# Tuning a nanobody against a DUF3885 protein

The surface this nanobody covers is made mostly of loops: an acidic stretch, a hydrophobic patch beside it, and a segment mixing charged and aromatic side chains. It belongs to a DUF3885 domain-containing protein from Actinomycetes, and the sequence here may be just one domain. Every structure and binding effect below is a computational prediction, with nothing measured.

Target: MTEDEVLALSALWRTRWGGSPVANELPARHADRWVRFHSLPESKRYAETEEEYGVVLGRHRCVLAELGARQGLYVIAGYFADARVGASPDPRVHPGAVPWLTIEPSERSYFEIPLTLWVARASFDGHALDPLLRRVADDDLGNVIIAPPDLKWLYHPYDGGADVIAPTVQERDALRRRHADWLSAHPSGL

Starting nanobody: QVQLQESGGGLEQPGGSLRLSCATSGVPLRDLRVGWYRQAPGKQRELVATFLRRSLTYYADFVEGRFTISRDNAKNTVYLQMNGLRPEDTAVYYCHAKYPGPLELEPTAYWGQGTQVTVSS

In silico complex, binder last:
């Protein structure tokens, strides 16, 4: 991505979503279009076998496909802004990523030191996102947001599942019905 | 409800050691993001050591390799081993945890009552 493309992303984000791209804060602001899916049966949080990783990755890919993920996706991830704990992307996991902006921790965030958000463009192509999604599943990478070029929807994978903010309430409801087996038994959908 | 109880504070001489413990209850420790903060008189509360991810640890610059955070998930206990104590380490030390809870999209922060560490000058 070029500097002009990063500026365009910032302008479009401000228009479509506003606020800082702190991934865990987005669902509350867009609750009408939000649904959470869990990554494993019985809401198991971490995969322990390659078969379970297959389920985790398969669920992510399935929902991304149904959201219409294709070419030119934004792939955003947070890296701790301290070189001692890994301040830059692994190019095997997040190829071509460039710095976008830095977010500060708060009492409401899942991070305790500042994160620099890095962004890359990617195509949704079979298993191409699996290295990144596997890091998310292991809690090795956080504040991940996957979005189409027009930012119409947001996909936030985390170590227990994914938060989806669908393009419309109707599309959120359709996703929820199609994957009812992946919903929490919890009344609030968490 | 997550509950946190610190212990192990006390009075030490410079160069001495203390081991702080934080007993956690309410949810399994493996599901909590945990760390240690401190607050000296007249100062802001500051991060000492924390788990940033399941196994990734982070230490404030002033720690200078003297402290080690660890945890025992089976005993639901978080530790801070403090070696090479200095008078400037004198503070109340707080165990801190974040847990999203079943009704929240954002983490709820929990604090212990604190344990006093005093290092004589």
């Amino acid at each position: 991505m070029t500097e002009d493309e990063v500026l365009a992303l910032s302008a479009l984000w401000r228009t479509r979503w506003g606020g800082s791209p702190v991934a865990n804060e987005l669902p509350a602001r867009h609750a009408d279009r939000w649904v959470r899916f869990h990554s494993l049966p019985e809401s198991k949080r971490y995969a322990e076998t390659e078969e379970e990783y297959g389920v985790v990755l398969g669920r992510h890919r399935c929902v991304l496909a149904e959201l219409g993920a294709r070419q030119g996706l934004y792939v955003i991830a947070g890296y701790f802004a301290d070189a001692r704990v890994g301040a830059s992307p692994d190019p095997r996991v997040h190829p071509g990523a460039v710095p976008w902006l830095t977010i500060e921790p708060s009492e409401r965030s899942y991070f305790e030191i500042p994160l620099t958000l890095w962004v890359a463009r990617a195509s949704f192509d079979g298993h191409a996102l699996d290295p990144l999604l596997r890091r998310v599943a292991d809690d090795d990478l956080g504040n991940v947001i996957i979005a189409p070029p027009d930012l119409k929807w947001l996909y936030h994978p985390y170590d227990g599942g994914a938060d989806v903010i669908a393009p419309t309430v109707q599309e959120r409801d359709a996703l929820r019905r199609r994957h009812a087996d992946w919903l929490s038994a919890h009344p609030s959908g968490l | 409800q997550v509950q946190l109880q610190e212990s192990g504070g006390g009075l030490e001489q410079p160069g001495g050691s203390l081991r702080l413990s934080c007993a956690t209850s309410g949810v399994p420790l493996r599901d909590l993001r945990v760390g240690w903060y401190r607050q000296a008189p007249g100062k802001q509360r500051e991060l000492v050591a924390t788990f940033l991810r399941r196994s990734l640890t982070y230490y404030a610059d002033f720690v200078e390799g003297r402290f080690t955070i660890s945890r025992d998930n089976a005993k639901n206990t978080v530790y801070l081993q403090m070696n090479g104590l200095r008078p400037e380490d004198t503070a109340v030390y707080y165990c801190h945890a974040k847990y999203p809870g079943p009704l929240e999209l954002e983490p709820t922060a929990y604090w212990g009552q604190g344990t006093q560490v005093t290092v004589s000058s």

Numbering runs sequentially along each chain and follows no antibody scheme. Each design is built on the current lead and compared with it.

## CDR3 and the hydrophobic patch

The first mutation is Gly101Leu, in CDR3, where the glycine only grazes target Leu190. The predicted verdict is an improved binder, and it becomes the current lead. Leucine rests against target Tyr158, probably supplying nonpolar contact that glycine cannot. Contacts also shift in CDR1 and CDR2, so the benefit may not be purely local.

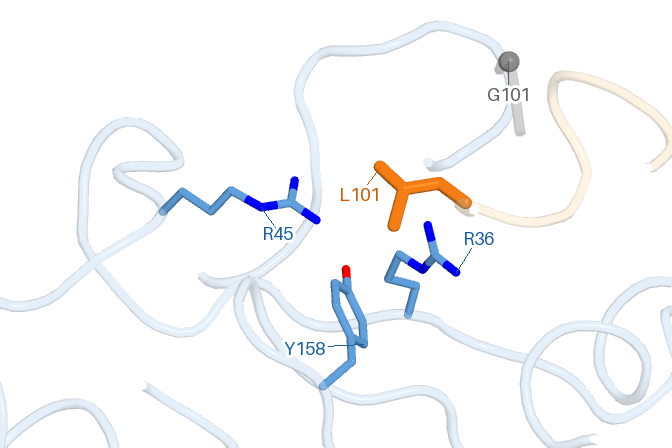
Gly101Leu near target Arg36, Arg45 and Tyr158, with the old binder laid onto the new pose, the old residue gray, the new one orange and the target's residues blue. Throughout, dashed lines are the polar contacts of just the one model drawn; the discussion ignores those that don't recur across predictions.

Leu52Phe enlarges a CDR2 side chain that sits against target Phe80 and Ile113. Predicted affinity drops sharply, so leucine stays. Phenylalanine reaches the same partners, but binder Thr50 loses contact with target Glu112, and binder Arg53 with target Phe80. The rigid ring may be too bulky here, nudging its neighbors away.

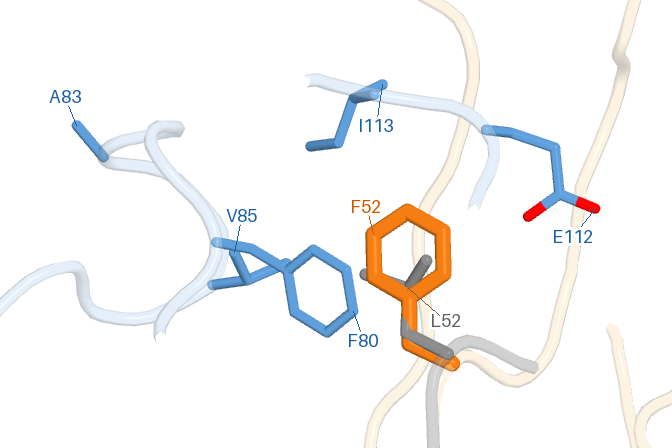
Leu52Phe with target Phe80, Val85, Glu112 and Ile113.

Lys98Ser+Pro107Tyr changes two CDR3 residues. The lysine hydrogen-bonds to the backbone of target Ser109 and leans on Tyr110, while the proline lies against target Arg108 and Tyr110. The binder is now expected to bind less readily, and the pair is dropped. Tyrosine spreads along target Glu107 through Tyr110 and bonds to the Ser109 backbone, but serine hardly reaches the target. Losing lysine's reach or proline's rigidity could outweigh the new contacts.

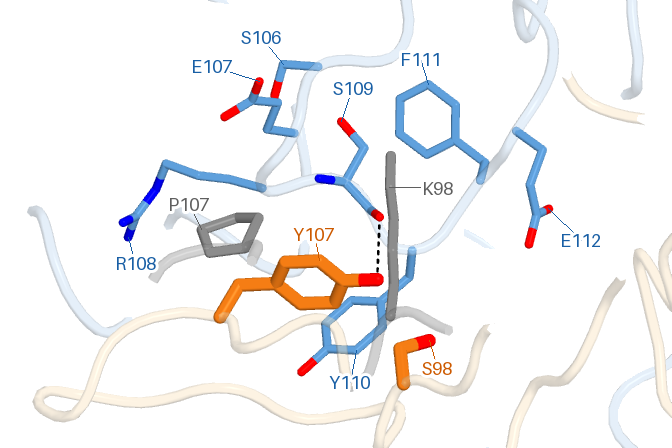
Lys98Ser+Pro107Tyr along target Ser106 through Glu112.

## Around target Tyr46 and the acidic loop

In Arg30Asp+Glu104Asp, the original CDR1 arginine just brushes target Tyr46, and the CDR3 glutamate rests on target Leu190. With this pair, the modelled binder holds the target more tightly and takes over as the current lead. Asp30 settles against target Tyr46, Asp104 largely withdraws from target Leu190, and binder Lys98 gains contact with target Glu112. Removing a positive charge near target Arg45 may help, though neither mutation is tested alone.

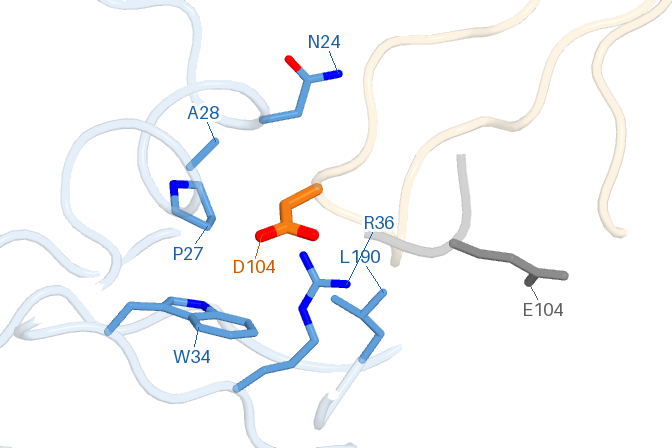
Glu104Asp near target Pro27, Trp34 and Leu190, with the old binder laid onto the new pose.

Next comes Arg53Leu+Pro100Lys. In CDR2, Arg53 bonds to the backbone of target Gly78 and lies across Phe80 and Asp139 through Gly142. In CDR3, Pro100 makes only glancing contact with target Arg45 and Asp159. Predicted binding is enhanced, and both mutations join the current lead.

Leu53 keeps a smaller footprint, on target Asp140 and Leu141. Lys100 forms salt bridges with target Asp139 and Asp159, hydrogen-bonds to Tyr46, and uses its backbone to bond to Asn24. Binder Arg33 gives up its links to target Tyr46 and Asp159, while framework Tyr37 gains a hydrogen bond to target Glu112. A positive charge between two carboxylates is a plausible source of the gain, despite target Arg45 nearby, but the leucine may contribute too.

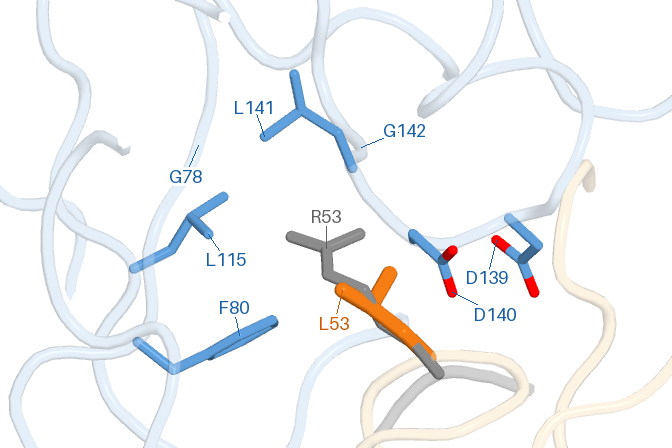
Arg53Leu with target Gly78, Phe80 and Asp139 through Gly142.

## The CDR3 tip and CDR1

Leu103Val shortens a CDR3 side chain that nestles against target Trp34 and Leu190. Relative to the current lead, predicted affinity stays at baseline, and leucine is kept. Valine only skims target Ser188 and Leu190, which suggests that full leucine packing is dispensable here.

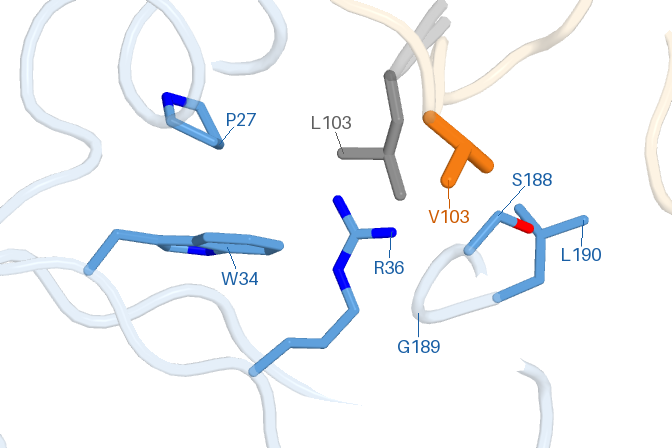
Leu103Val near target Trp34, Ser188 and Leu190.

Arg33Asn removes the CDR1 arginine's salt bridge to target Asp139. The computed verdict is an equivalent binder, so the current lead stands. Asparagine hydrogen-bonds to the backbone of target Tyr110 instead. Binder Lys100 already pairs with target Asp139, perhaps making a second positive partner redundant.

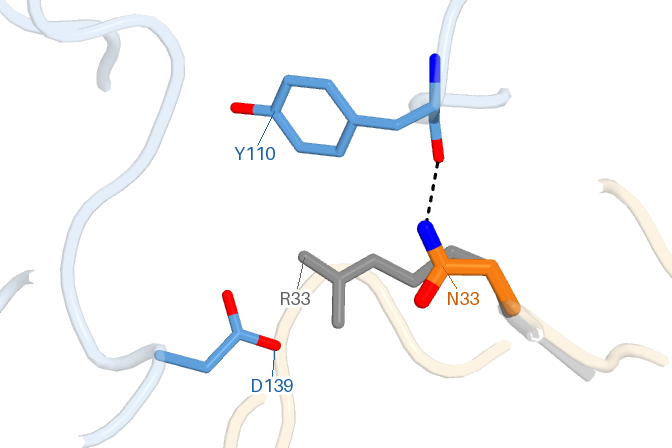
Arg33Asn with target Tyr110 and Asp139.

Arg33Val replaces the same salt-bridging arginine with a small nonpolar residue. Predicted affinity is essentially unchanged, and the mutation is not kept. Valine leans on target Tyr110, so this position apparently can trade its charge for either a polar or a nonpolar contact.

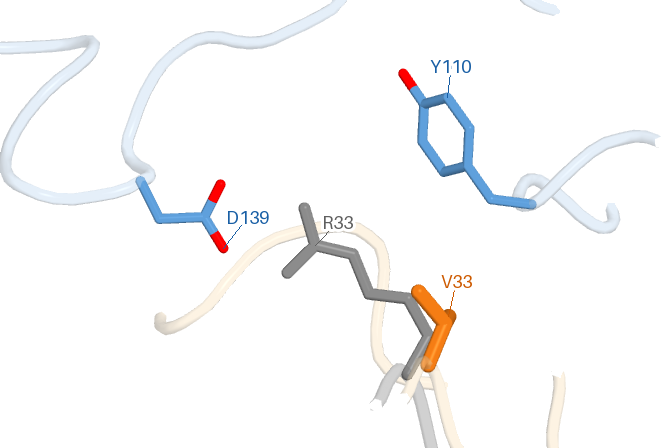
Arg33Val with target Tyr110 and Asp139.

## CDR2 and CDR3 beside target Asp139

Arg54Asp+Tyr58Val alters two CDR2 residues. Arg54 lies against target Tyr46 and Asp139 and hydrogen-bonds to Asp139 through its backbone, while Tyr58 covers target Asp82 and Ile113. The binder is predicted to engage the target less readily, and the pair is set aside. Asp54 keeps the backbone bonds and adds one to target Tyr46, but brings negative charge close to Asp139 and Asp159. Val58 retains only target Ile113. Repulsion is a likely cost, possibly compounded by the missing ring.

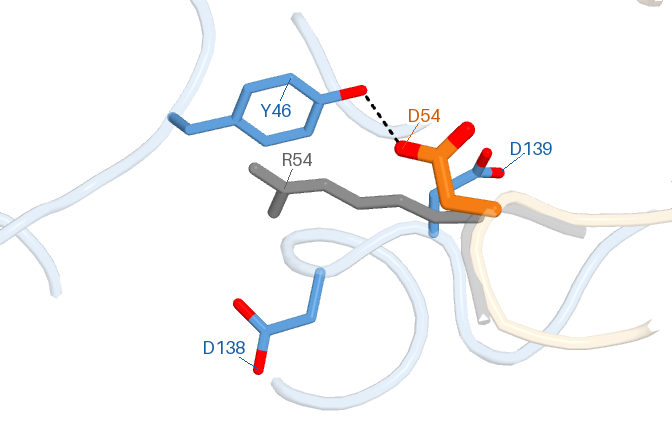
Arg54Asp with target Tyr46, Asp138 and Asp139.

Arg54Asp+Leu101Asp pairs that same arginine replacement with a change to the leucine resting on target Tyr158. This design binds more loosely in the model and is also dropped. Asp101 still touches target Tyr158 and gains a salt bridge to Arg45, but both new carboxylates sit near target Asp159, and Asp54 again approaches target Asp139. The crowding of like charges probably outweighs the bridge, though the individual effects remain unknown.

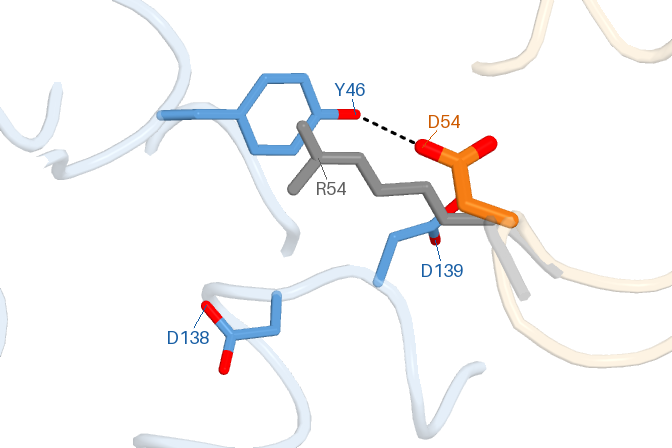
Arg54Asp, from the design with Leu101Asp, beside target Tyr46, Asp138 and Asp139.

Asp30Trp+Leu53Phe puts aromatics where the aspartate touches target Arg45 and Tyr46 and the leucine touches target Asp140 and Leu141. Predicted binding is maintained, leaving the current lead in place. Trp30 keeps the same partners, while Phe53 extends to target Phe80, Asp139 and Gly142. Both sites seem to have room for a ring, but the broader contact brings no evident net benefit.

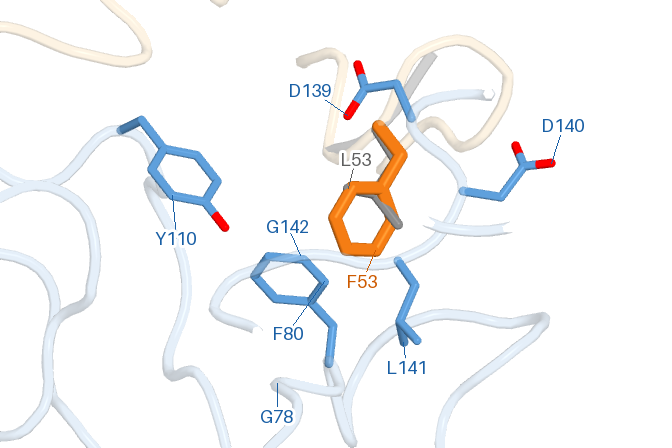
Leu53Phe with target Phe80 and Asp139 through Gly142.

Tyr58Trp+Lys100Arg swaps the tyrosine on target Asp82 and Ile113, along with the lysine bridging target Asp139 and Asp159. Computed affinity remains level with the current lead, and neither mutation is adopted. Trp58 holds only target Ile113. Arg100 loses the hydrogen bond to target Tyr46 but preserves both salt bridges, suggesting that charge matters more there than the exact side chain.

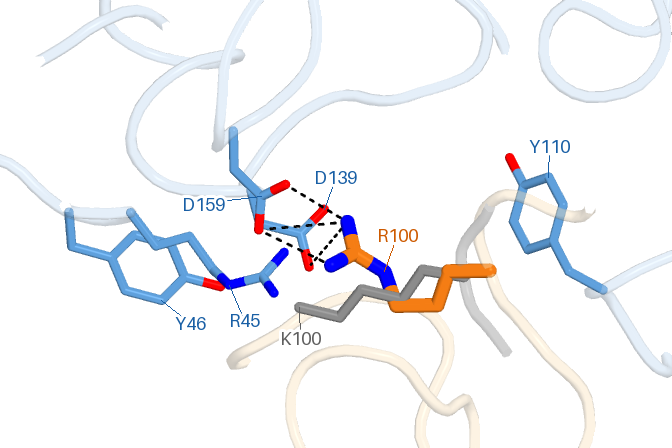
Lys100Arg with target Arg45, Tyr46, Asp139 and Asp159.

Arg54Leu+Leu103Gly replaces the arginine on target Tyr46 and Asp139 and strips away the side chain on target Trp34 and Leu190. The prediction is an impaired binder, so both originals stay. Leu54 reproduces the arginine's contacts, whereas Gly103 has no stable contact with the target. Lost packing or a floppier CDR3 could be responsible, as could removing a positive charge near the acidic loop.

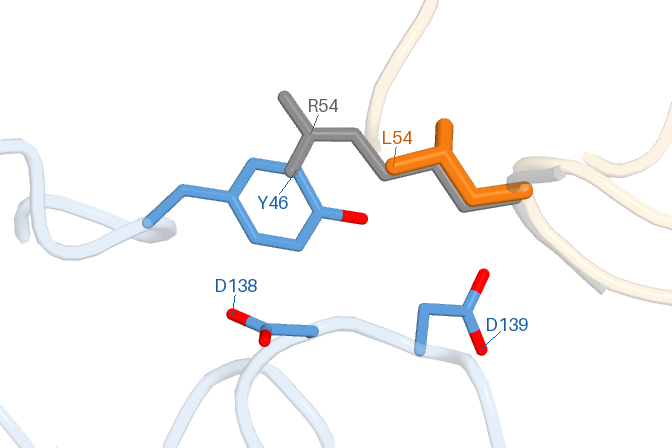
Arg54Leu with target Tyr46, Asp138 and Asp139.

## Target Arg108 and the interface rim

Leu105Tyr changes a CDR3 residue that now only brushes target Arg108. Predicted affinity holds steady, and leucine remains. Tyrosine reaches target Ala28 and bonds to Arg108 through its backbone, while binder Glu106 stops packing against that arginine. These peripheral changes may simply offset one another.

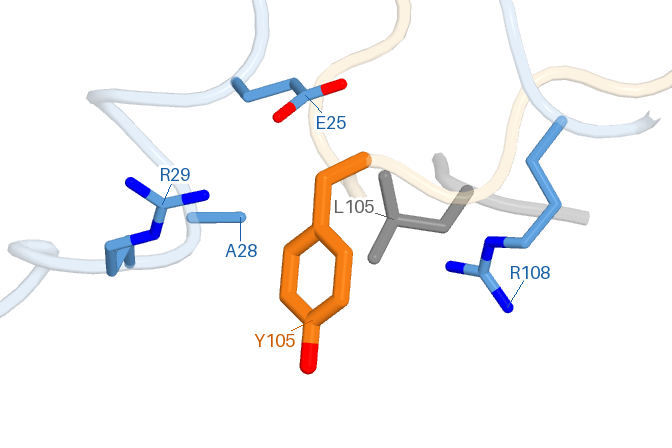
Leu105Tyr near target Ala28 and Arg108, with the old binder laid onto the new pose.

Arg33Asp+Glu106Asp alters two salt bridges, from binder Arg33 to target Asp139 and from binder Glu106 to target Arg108. The binder is expected to bind less readily, and the pair is discarded. Asp33 puts a like charge beside target Asp139, and the shorter Asp106 scarcely reaches target Arg108. The hydrogen bonds from binder Tyr37 to target Glu112 and from binder Lys100 to target Asn24 also disappear. Since neutral residues are tolerated at position 33, repulsion there, the broken Glu106 bridge, or both are the likely causes.

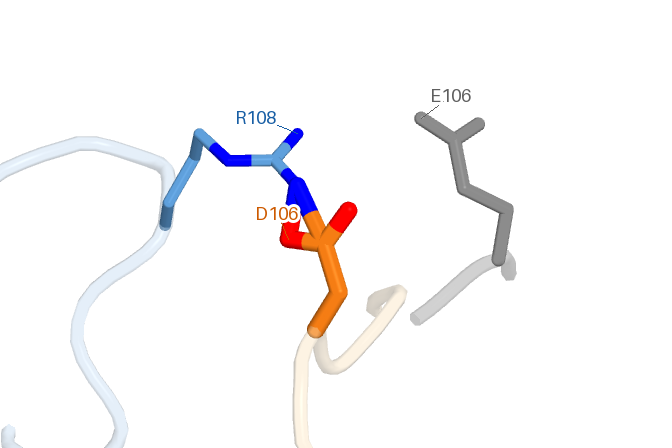
Glu106Asp with target Arg108.

Leu56Arg adds charge where a CDR2 leucine lies on target Ala83 and Val85. The modelled binder holds the target about as before, so the current lead is retained. Arginine forms a salt bridge with target Asp140 but comes close to target Arg135. That repulsion and the lost leucine packing plausibly cancel the gain.

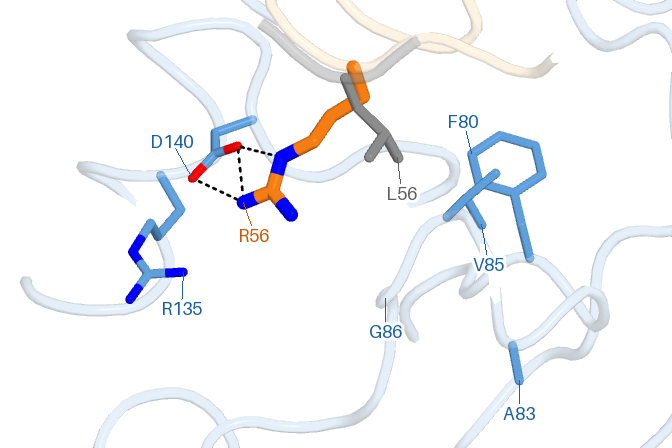
Leu56Arg with target Ala83, Val85, Arg135 and Asp140.

Asp31Ser+Arg54Leu replaces a CDR1 aspartate that salt-bridges to target Arg45, plus the arginine on target Tyr46 and Asp139. Predicted binding is maintained, and the pair is not carried forward. Ser31 only grazes target Arg45, while Leu54 again preserves the packing and backbone bonds. Unless the two effects cancel, neither charge is essential, which makes Gly103 the likelier problem in the earlier Arg54Leu design.

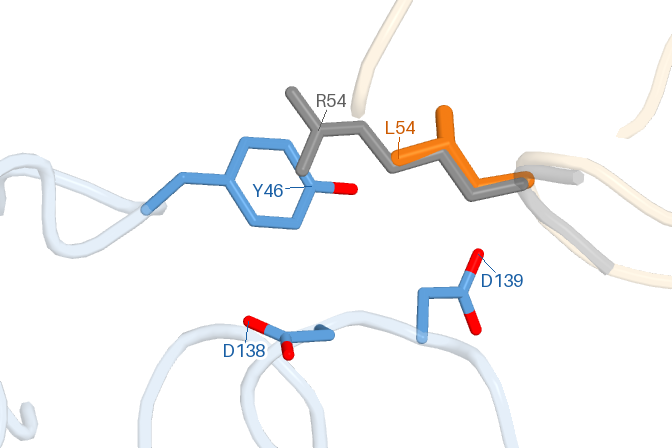
Arg54Leu, from the design with Asp31Ser, beside target Tyr46, Asp138 and Asp139.

## The whole interface

The best design carries Arg30Asp+Arg53Leu+Pro100Lys+Gly101Leu+Glu104Asp. It is predicted to bind far better than the starting nanobody, and its interface is modelled with confidence.

Final nanobody: QVQLQESGGGLEQPGGSLRLSCATSGVPLDDLRVGWYRQAPGKQRELVATFLLRSLTYYADFVEGRFTISRDNAKNTVYLQMNGLRPEDTAVYYCHAKYKLPLDLEPTAYWGQGTQVTVSS

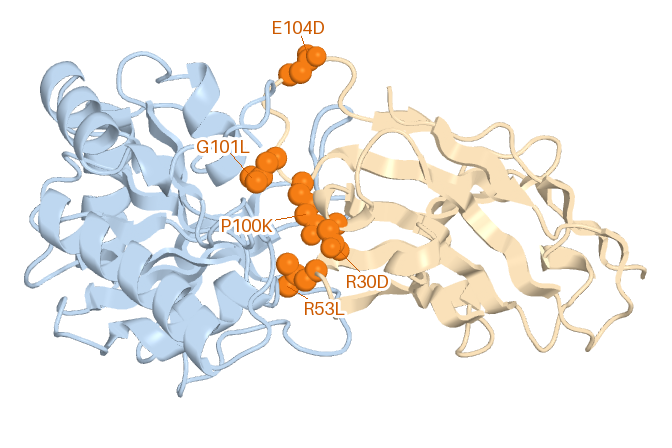
The final complex, with the target pale blue, the binder pale orange and the side chains that differ from the start as orange spheres.

The predictions favor a long, positive side chain at binder position 100, spanning target Asp139 and Asp159, and leucine at 101 against target Tyr158. They prefer leucine to phenylalanine at 52, on target Phe80 and Ile113, and support keeping at least a small hydrophobic side chain at 103. In CDR2, leucine or phenylalanine suits 53, an aromatic is the safer choice at 58, and 54 anchors to target Asp139 through its backbone with either arginine or leucine. Lys98, Glu106 and Pro107 are best left along target Arg108 through Glu112, although that evidence comes from paired mutations.

Binder positions 30, 31, 56 and 105 look more forgiving, and 33 accepts neutral replacements. The main things the predictions argue against are extra bulk at 52, glycine at 103, and negative charge near the target's aspartates: every design with aspartate at 33, 54 or 101 is predicted to bind worse, though each also carries a second mutation.